# A nanobody against 2,3-diketo-5-methylthio-1-phosphopentane phosphatase

The surface this nanobody covers on its target, 2,3-diketo-5-methylthio-1-phosphopentane phosphatase from Hyphomicrobiales, is built mostly from helices, with a few adjoining loop residues. It presents a mixture of nonpolar, polar and charged side chains.

Target sequence: MQVFSDFDGTISIQDVTDIVLSCFADSQWEDIEQEWKDGRIGSAECMRRQIPLIRATRHELDALLDTVAIDPGFVAFRDYCSESGLPVTVVSDGVDYFIRHVLALNGIRDLPVIANILTHRGVEGQDTYALAPSAATAGCSAGSGVCKCKVIGGIERQIYIGDGRSDFCVSGRAGLVFAKGKLAEYCRDQGISYIAFDDFTDLIPKMQAALPGIARAPRALLQSSIA

Starting nanobody sequence: EVQLVESGGGVVQPGGSLRLSCAASGFTLGEFVSYWYRQAAGIERELIASILLESITHYVDSVKGRFTISRDNSENTMYLQMNSLRAEDTGLYYCATKDVSDKKSKQVWGQGTLVTVSS

Co-folded model of the target and the binder:
Amino acid sequence: MQVFSDFDGTISIQDVTDIVLSCFADSQWEDIEQEWKDGRIGSAECMRRQIPLIRATRHELDALLDTVAIDPGFVAFRDYCSESGLPVTVVSDGVDYFIRHVLALNGIRDLPVIANILTHRGVEGQDTYALAPSAATAGCSAGSGVCKCKVIGGIERQIYIGDGRSDFCVSGRAGLVFAKGKLAEYCRDQGISYIAFDDFTDLIPKMQAALPGIARAPRALLQSSIA
Amino acid sequence: EVQLVESGGGVVQPGGSLRLSCAASGFTLGEFVSYWYRQAAGIERELIASILLESITHYVDSVKGRFTISRDNSENTMYLQMNSLRAEDTGLYYCATKDVSDKKSKQVWGQGTLVTVSS
Repeated sequence: MQVFSDFDGTISIQDVTDIVLSCFADSQWEDIEQEWKDGRIGSAECMRRQIPLIRATRHELDALLDTVAIDPGFVAFRDYCSESGLPVTVVSDGVDYFIRHVLALNGIRDLPVIANILTHRGVEGQDTYALAPSAATAGCSAGSGVCKCKVIGGIERQIYIGDGRSDFCVSGRAGLVFAKGKLAEYCRDQGISYIAFDDFTDLIPKMQAALPGIARAPRALLQSSIA
Repeated sequence: EVQLVESGGGVVQPGGSLRLSCAASGFTLGEFVSYWYRQAAGIERELIASILLESITHYVDSVKGRFTISRDNSENTMYLQMNSLRAEDTGLYYCATKDVSDKKSKQVWGQGTLVTVSS
């Protein structure tokens, strides 16, 4: 059993790609965003067209990413999962470089990340960026750059944590769903079983209650009766 | 009512300086991204500078080193310091903001202030 978590709006406080585009992209990016909101294009095409509009050096990009906050309870949650023998993977429609940078600021360098792949070519003052889908998302019919339903092996036995529209497919299939925001509303409206949470601090005791005795390593002896 | 009002435009000689101001009312600049755009006659508006959190700034190449965007959250005002002005800097200068925490938010725009660089 593994834990899969969305990043933007779930682990991070804000949508990291939106912040980057708002600060550094030519204003055309908003017209492309509106096409996506209107349902005229999928999220993969939207981001593929938006990312090349970024007008920033790598240094400027990194300085902005340094300001991005994550849920303060996430580090404790990662530690709880590690001690309980629950591997954690981030699965996101976002950008791998942004996610890894933000996680690294919080001392987290060892989590697998499945996300869209940022490519960067730069000489001083002439940085160009492009976005490629993860190989794990090839053949996805949903039009997203990362098809969460296809990349999560044995999804019926896995734990999923999310907040938004990209998580809708997974929520109908995952073995255990923790949801907030639009995902929680979706699950309620569709009659999908889920556990509501506010933040990762709140999530820990709810997961402990839902999964008593899941850890069986030496650390699990502290959580389960040896008798 | 949510408004942005620019001021400080005028006529200046090449090599001169101007400082534009953009006062916000009806909302707090705080967490918003703030922008300066300019529009030369017959050309679409172009983004020239942006600022977030009083410290994260970006400029287009044509103004780097000559223009400085700044924001004073206590005065709810943003500024554009324009130095070493050139004839090609002539145009209408607009301020704008966007709430990056709300994907549904629209940019708020000012009315524009005219800058003319001529001898």

Residues are numbered sequentially along each chain, without an antibody numbering scheme. All structures and effects on binding are computational predictions, not measurements. Each design places one mutation in a binding loop (CDR1, CDR2 or CDR3) and is compared with the baseline, the best design so far.

1. Q107K, in CDR3, ranks far better than the starting nanobody. The binder's Gln107 only grazes target Glu30, whereas Lys107 forms a salt bridge with it. A longer, positively charged side chain appears well matched to this carboxylate, and the design becomes the baseline.

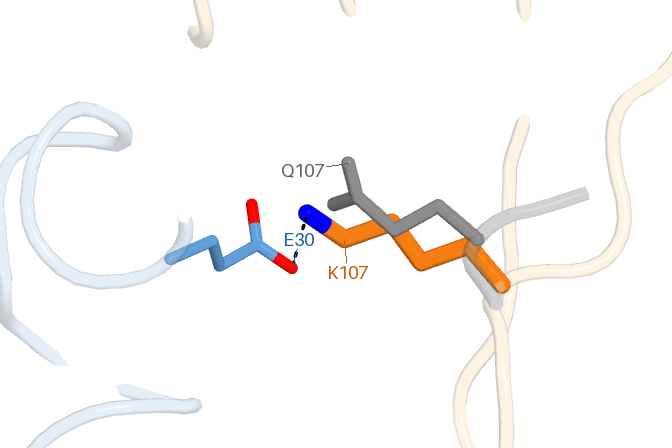
Q107K beside target Glu30, with the old side chain in gray, the new one in orange and the target residue in blue. Here and below, any dashes link polar atoms that lie close in one sampled model; a bond that most other predictions lack is treated as absent in the text.

2. With K104D, also in CDR3, the nanobody is predicted to bind more tightly. Its Lys104 lies close to target Lys182, bringing two positive charges together, while Asp104 makes a salt bridge with target Lys37. The gain may come from relieving repulsion, adding attraction or both, since a charge reversal does the two at once. The mutation is carried forward, making Q107K+K104D the baseline.

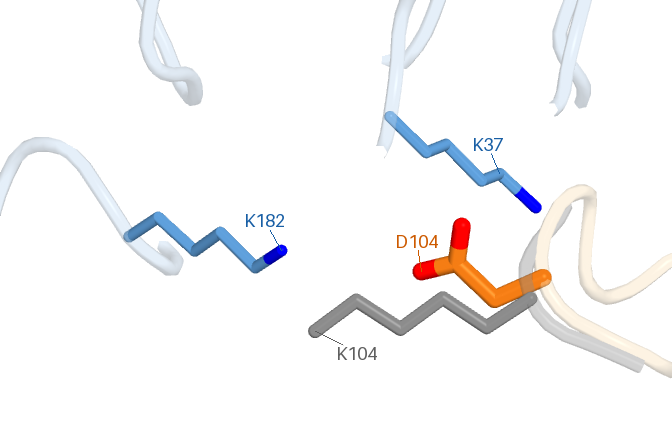
K104D with target Lys37 and Lys182.

3. H58F, in CDR2, leaves the ranking essentially unchanged. The binder's His58 rests against target Phe24 and Arg55 and forms a hydrogen bond to the Arg55 backbone. Phenylalanine keeps both packing contacts but cannot make the bond, which suggests that ring packing supplies much of this position's value. The baseline retains histidine.

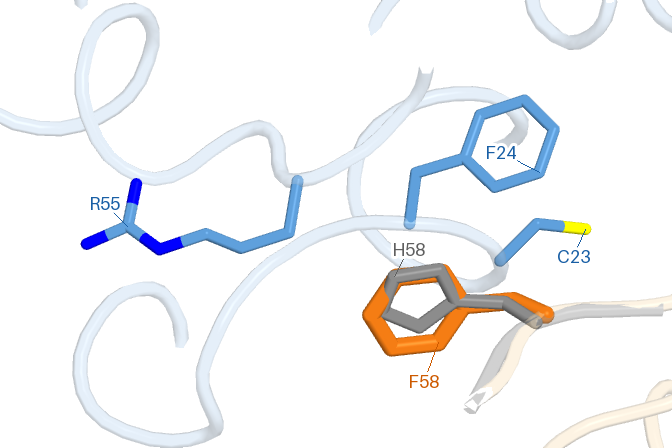
H58F with target Cys23, Phe24 and Arg55.

4. The CDR1 mutation Y35F ranks far worse. The binder's Tyr35 lies against target Ser22 and hydrogen-bonds to its backbone, and Phe35 preserves only the packing. Because the two side chains differ by just a hydroxyl, the lost bond is the likely cause. Bonds to the target backbone thus seem unequal in value: the one at binder position 58 can be spared, but this one cannot. Tyrosine stays.

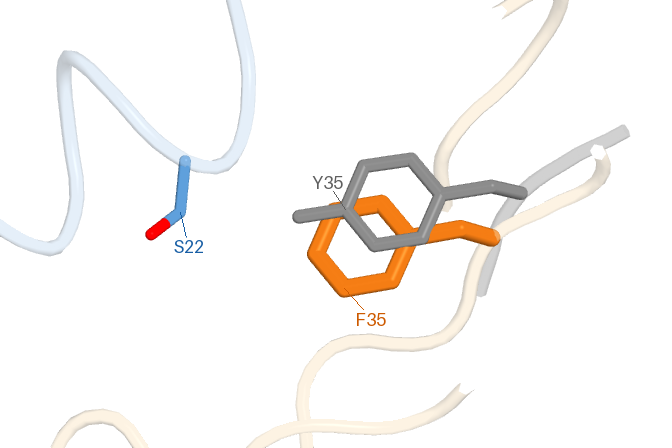
Y35F beside target Ser22.

5. K103N, in CDR3, is predicted to bind more weakly. The binder's Lys103 contacts target Asp15 and Asp18 and forms a salt bridge with Asp15. Asn103 still touches Asp15 and hydrogen-bonds to it, but no longer reaches Asp18. A short, neutral amide is probably a poorer partner for this acidic pair, and the mutation is dropped.

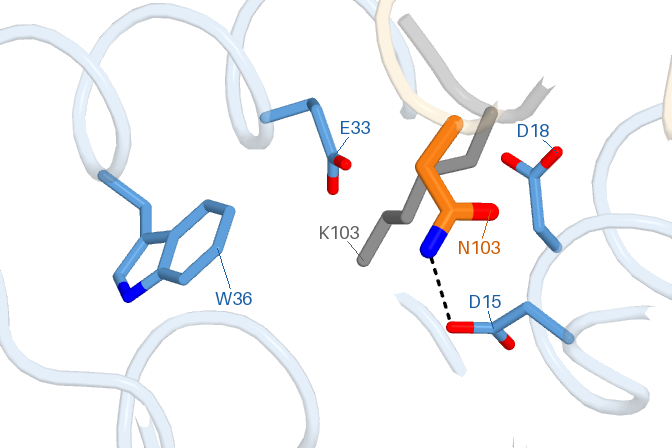
K103N with target Asp15, Asp18, Glu33 and Trp36.

6. A design carrying I56W in CDR2 ranks far below the baseline. The binder's Ile56 fits against target Ala63, Leu64 and Thr67. Tryptophan keeps the latter two and trades Ala63 for target Cys23 and Phe24. Elsewhere, binder Leu52, His58 and Lys103 lose their packing against target Cys23, Arg55 and Asp18, respectively. The bulky indole seems to disturb the surrounding fit, at a cost that a new salt bridge from binder Lys64 to target Glu60 does not repay. Isoleucine is retained.

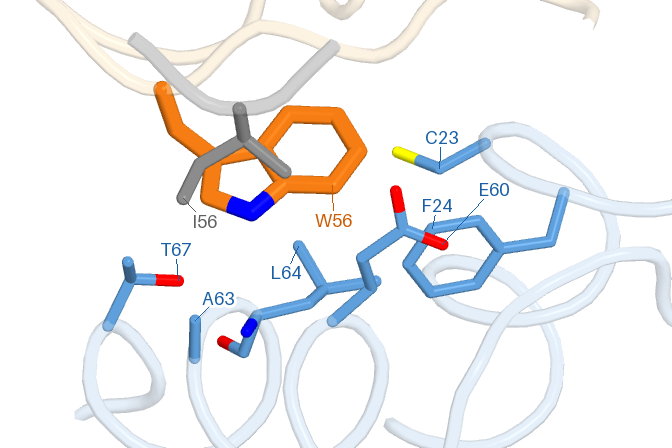
I56W with target Cys23, Phe24, Glu60, Ala63, Leu64 and Thr67.

7. K107N, in CDR3, ranks worse. The salt bridge from binder Lys107 to target Glu30 disappears, and asparagine finds no lasting partner. Salt bridges from binder Lys98 to target Asp18 and from binder Asp104 to target Lys37 are also lost, so the lysine may help position the rest of its loop. It remains in the baseline.

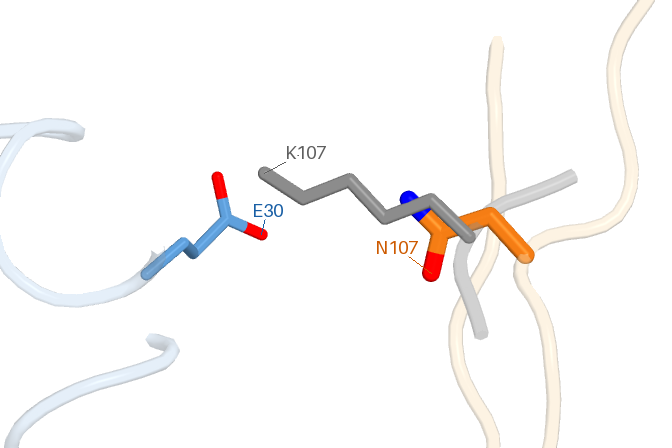
K107N with target Glu30.

8. Much weaker binding is predicted for K98T, in CDR3. In the baseline, binder Lys98 pairs with the charge of target Asp18, while the shorter, neutral threonine merely brushes target Ser22. Binder Ile56 also loses contact with target Ala63, and binder Asp104 its bridge to target Lys37. Both reach and positive charge probably matter here, and Lys98 is kept.

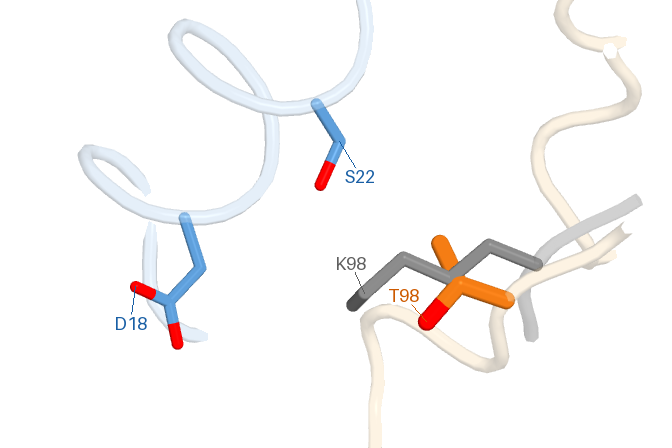
K98T with target Asp18 and Ser22.

9. I56V, in CDR2, ranks worse. Where isoleucine touches target Ala63, Leu64 and Thr67, valine, one carbon smaller, contacts only Leu64. A salt bridge appears between binder Lys103 and target Glu33 but evidently does not compensate. Together with the tryptophan result, this suggests a nonpolar site that is sensitive to size in both directions. Ile56 stays.

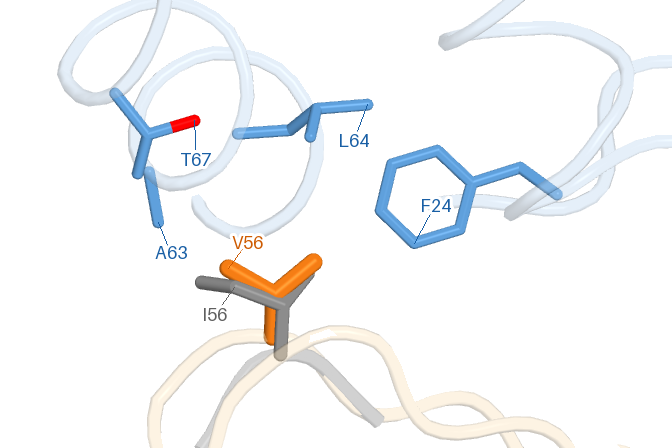
I56V with target Phe24, Ala63, Leu64 and Thr67.

10. The CDR1 mutation T28I ranks about level with the baseline. Neither threonine nor isoleucine makes a consistent contact with the target, which plausibly explains the indifference. Binder Ile56 loses its contact with target Thr67 without apparent cost, so not every change in a modelled contact carries weight. The mutation is not adopted.

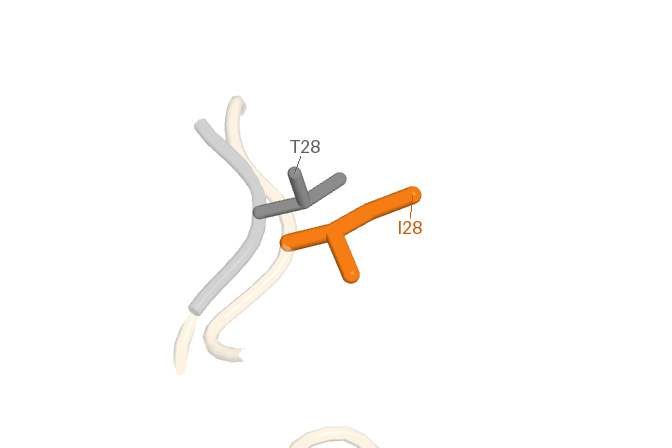
T28I, with no target residue near enough to be shown.

11. L52G, in CDR2, ranks far worse. The binder's Leu52 sits against target Cys23, but the glycine design cannot be placed reliably on the target, so there are no new contacts to compare. Removing the side chain may both sacrifice nonpolar packing and loosen the loop. The baseline keeps leucine.

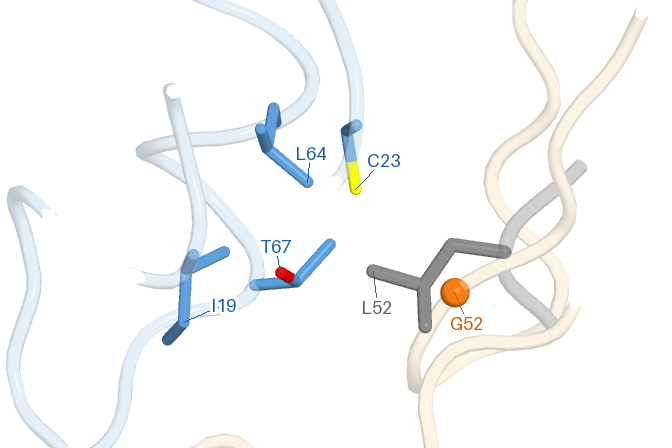
L52G with target Ile19, Cys23, Leu64 and Thr67.

12. With H58E in CDR2, the nanobody is predicted to bind far more weakly. Histidine engages target Phe24 and Arg55, whereas the glutamate design yields a complex too uncertain to interpret. An acid might seem a natural partner for arginine, but the baseline meets Arg55 through packing and a backbone hydrogen bond. Since phenylalanine is tolerated, the site probably prefers a flat ring to a flexible, negatively charged side chain. Binder His58 remains.

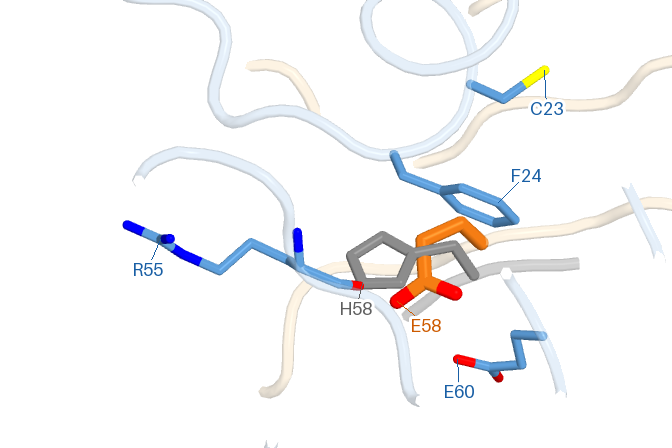
H58E with target Cys23, Phe24, Arg55 and Glu60.

13. E31F, in CDR1, ranks better. The binder's Glu31 makes only glancing contact with target Gln14, while Phe31 settles against both Gln14 and Ile19. Binder Lys98 also gains a hydrogen bond to target Ser22 and binder Lys103 a salt bridge to target Glu33, although binder Asp104 loses its bridge to target Lys37. The added ring packing is a likely source of the gain, and Q107K+K104D+E31F becomes the baseline.

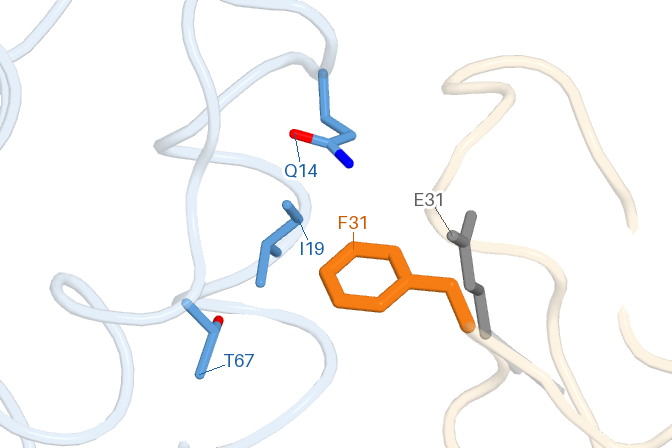
E31F with target Gln14, Ile19 and Thr67.

14. K107Q, which restores the starting residue at this CDR3 position, ranks far worse. Binder Gln107 hydrogen-bonds to target Glu30 in place of the lysine's salt bridge. Contact alone thus seems insufficient: both neutral amides tried here fall short of lysine, pointing to charge as the important property. Lys107 is retained.

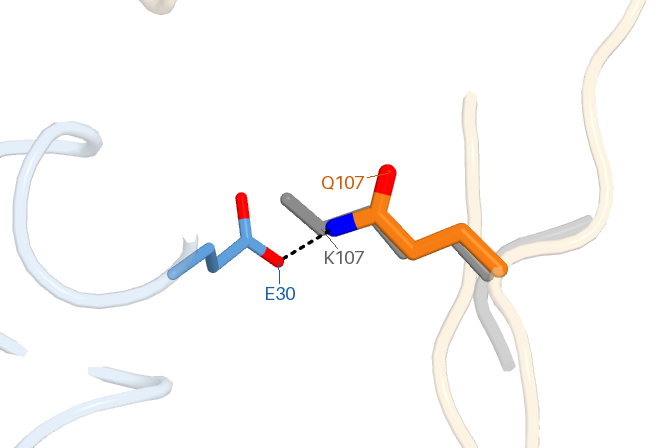
K107Q beside target Glu30.

The best design overall is design 13, Q107K+K104D+E31F. It ranks far better than the start, and its interface is predicted with confidence. In the final model, binder Asp104 forms a salt bridge with target Lys182, the residue that the original Lys104 lay near.

Final nanobody sequence: EVQLVESGGGVVQPGGSLRLSCAASGFTLGFFVSYWYRQAAGIERELIASILLESITHYVDSVKGRFTISRDNSENTMYLQMNSLRAEDTGLYYCATKDVSDKDSKKVWGQGTLVTVSS

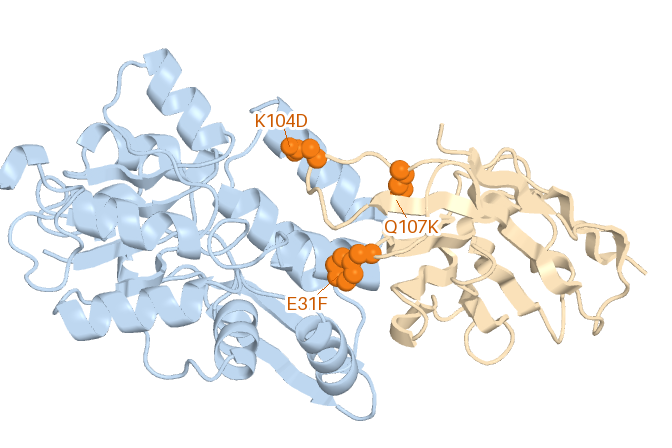
The whole final complex, with the target in pale blue, the binder in pale orange and the side chains that differ from the start as orange spheres.

Against this target, the predictions favor a CDR3 whose charges complement their local partners. Lysines at binder positions 98, 103 and 107 meet target Asp15, Asp18, Glu30 and Glu33, and neutral replacements rank worse at each. Position 104 instead favors aspartate over lysine, as it lies near target Lys37 and Lys182.

In CDR1, the predictions favor Tyr35, whose hydroxyl reaches the backbone of target Ser22, and Phe31 against target Gln14 and Ile19. In CDR2, they favor Leu52 on target Cys23, an isoleucine-sized side chain at position 56 near target Ala63 and Leu64, and a histidine or phenylalanine ring at position 58 against target Phe24 and Arg55. Binder position 28 appears to matter little. The changes to avoid in the binder are neutralizing the three contacting CDR3 lysines, removing the hydroxyl at 35 or the side chain at 52, enlarging or shrinking 56, and placing an acid at 58.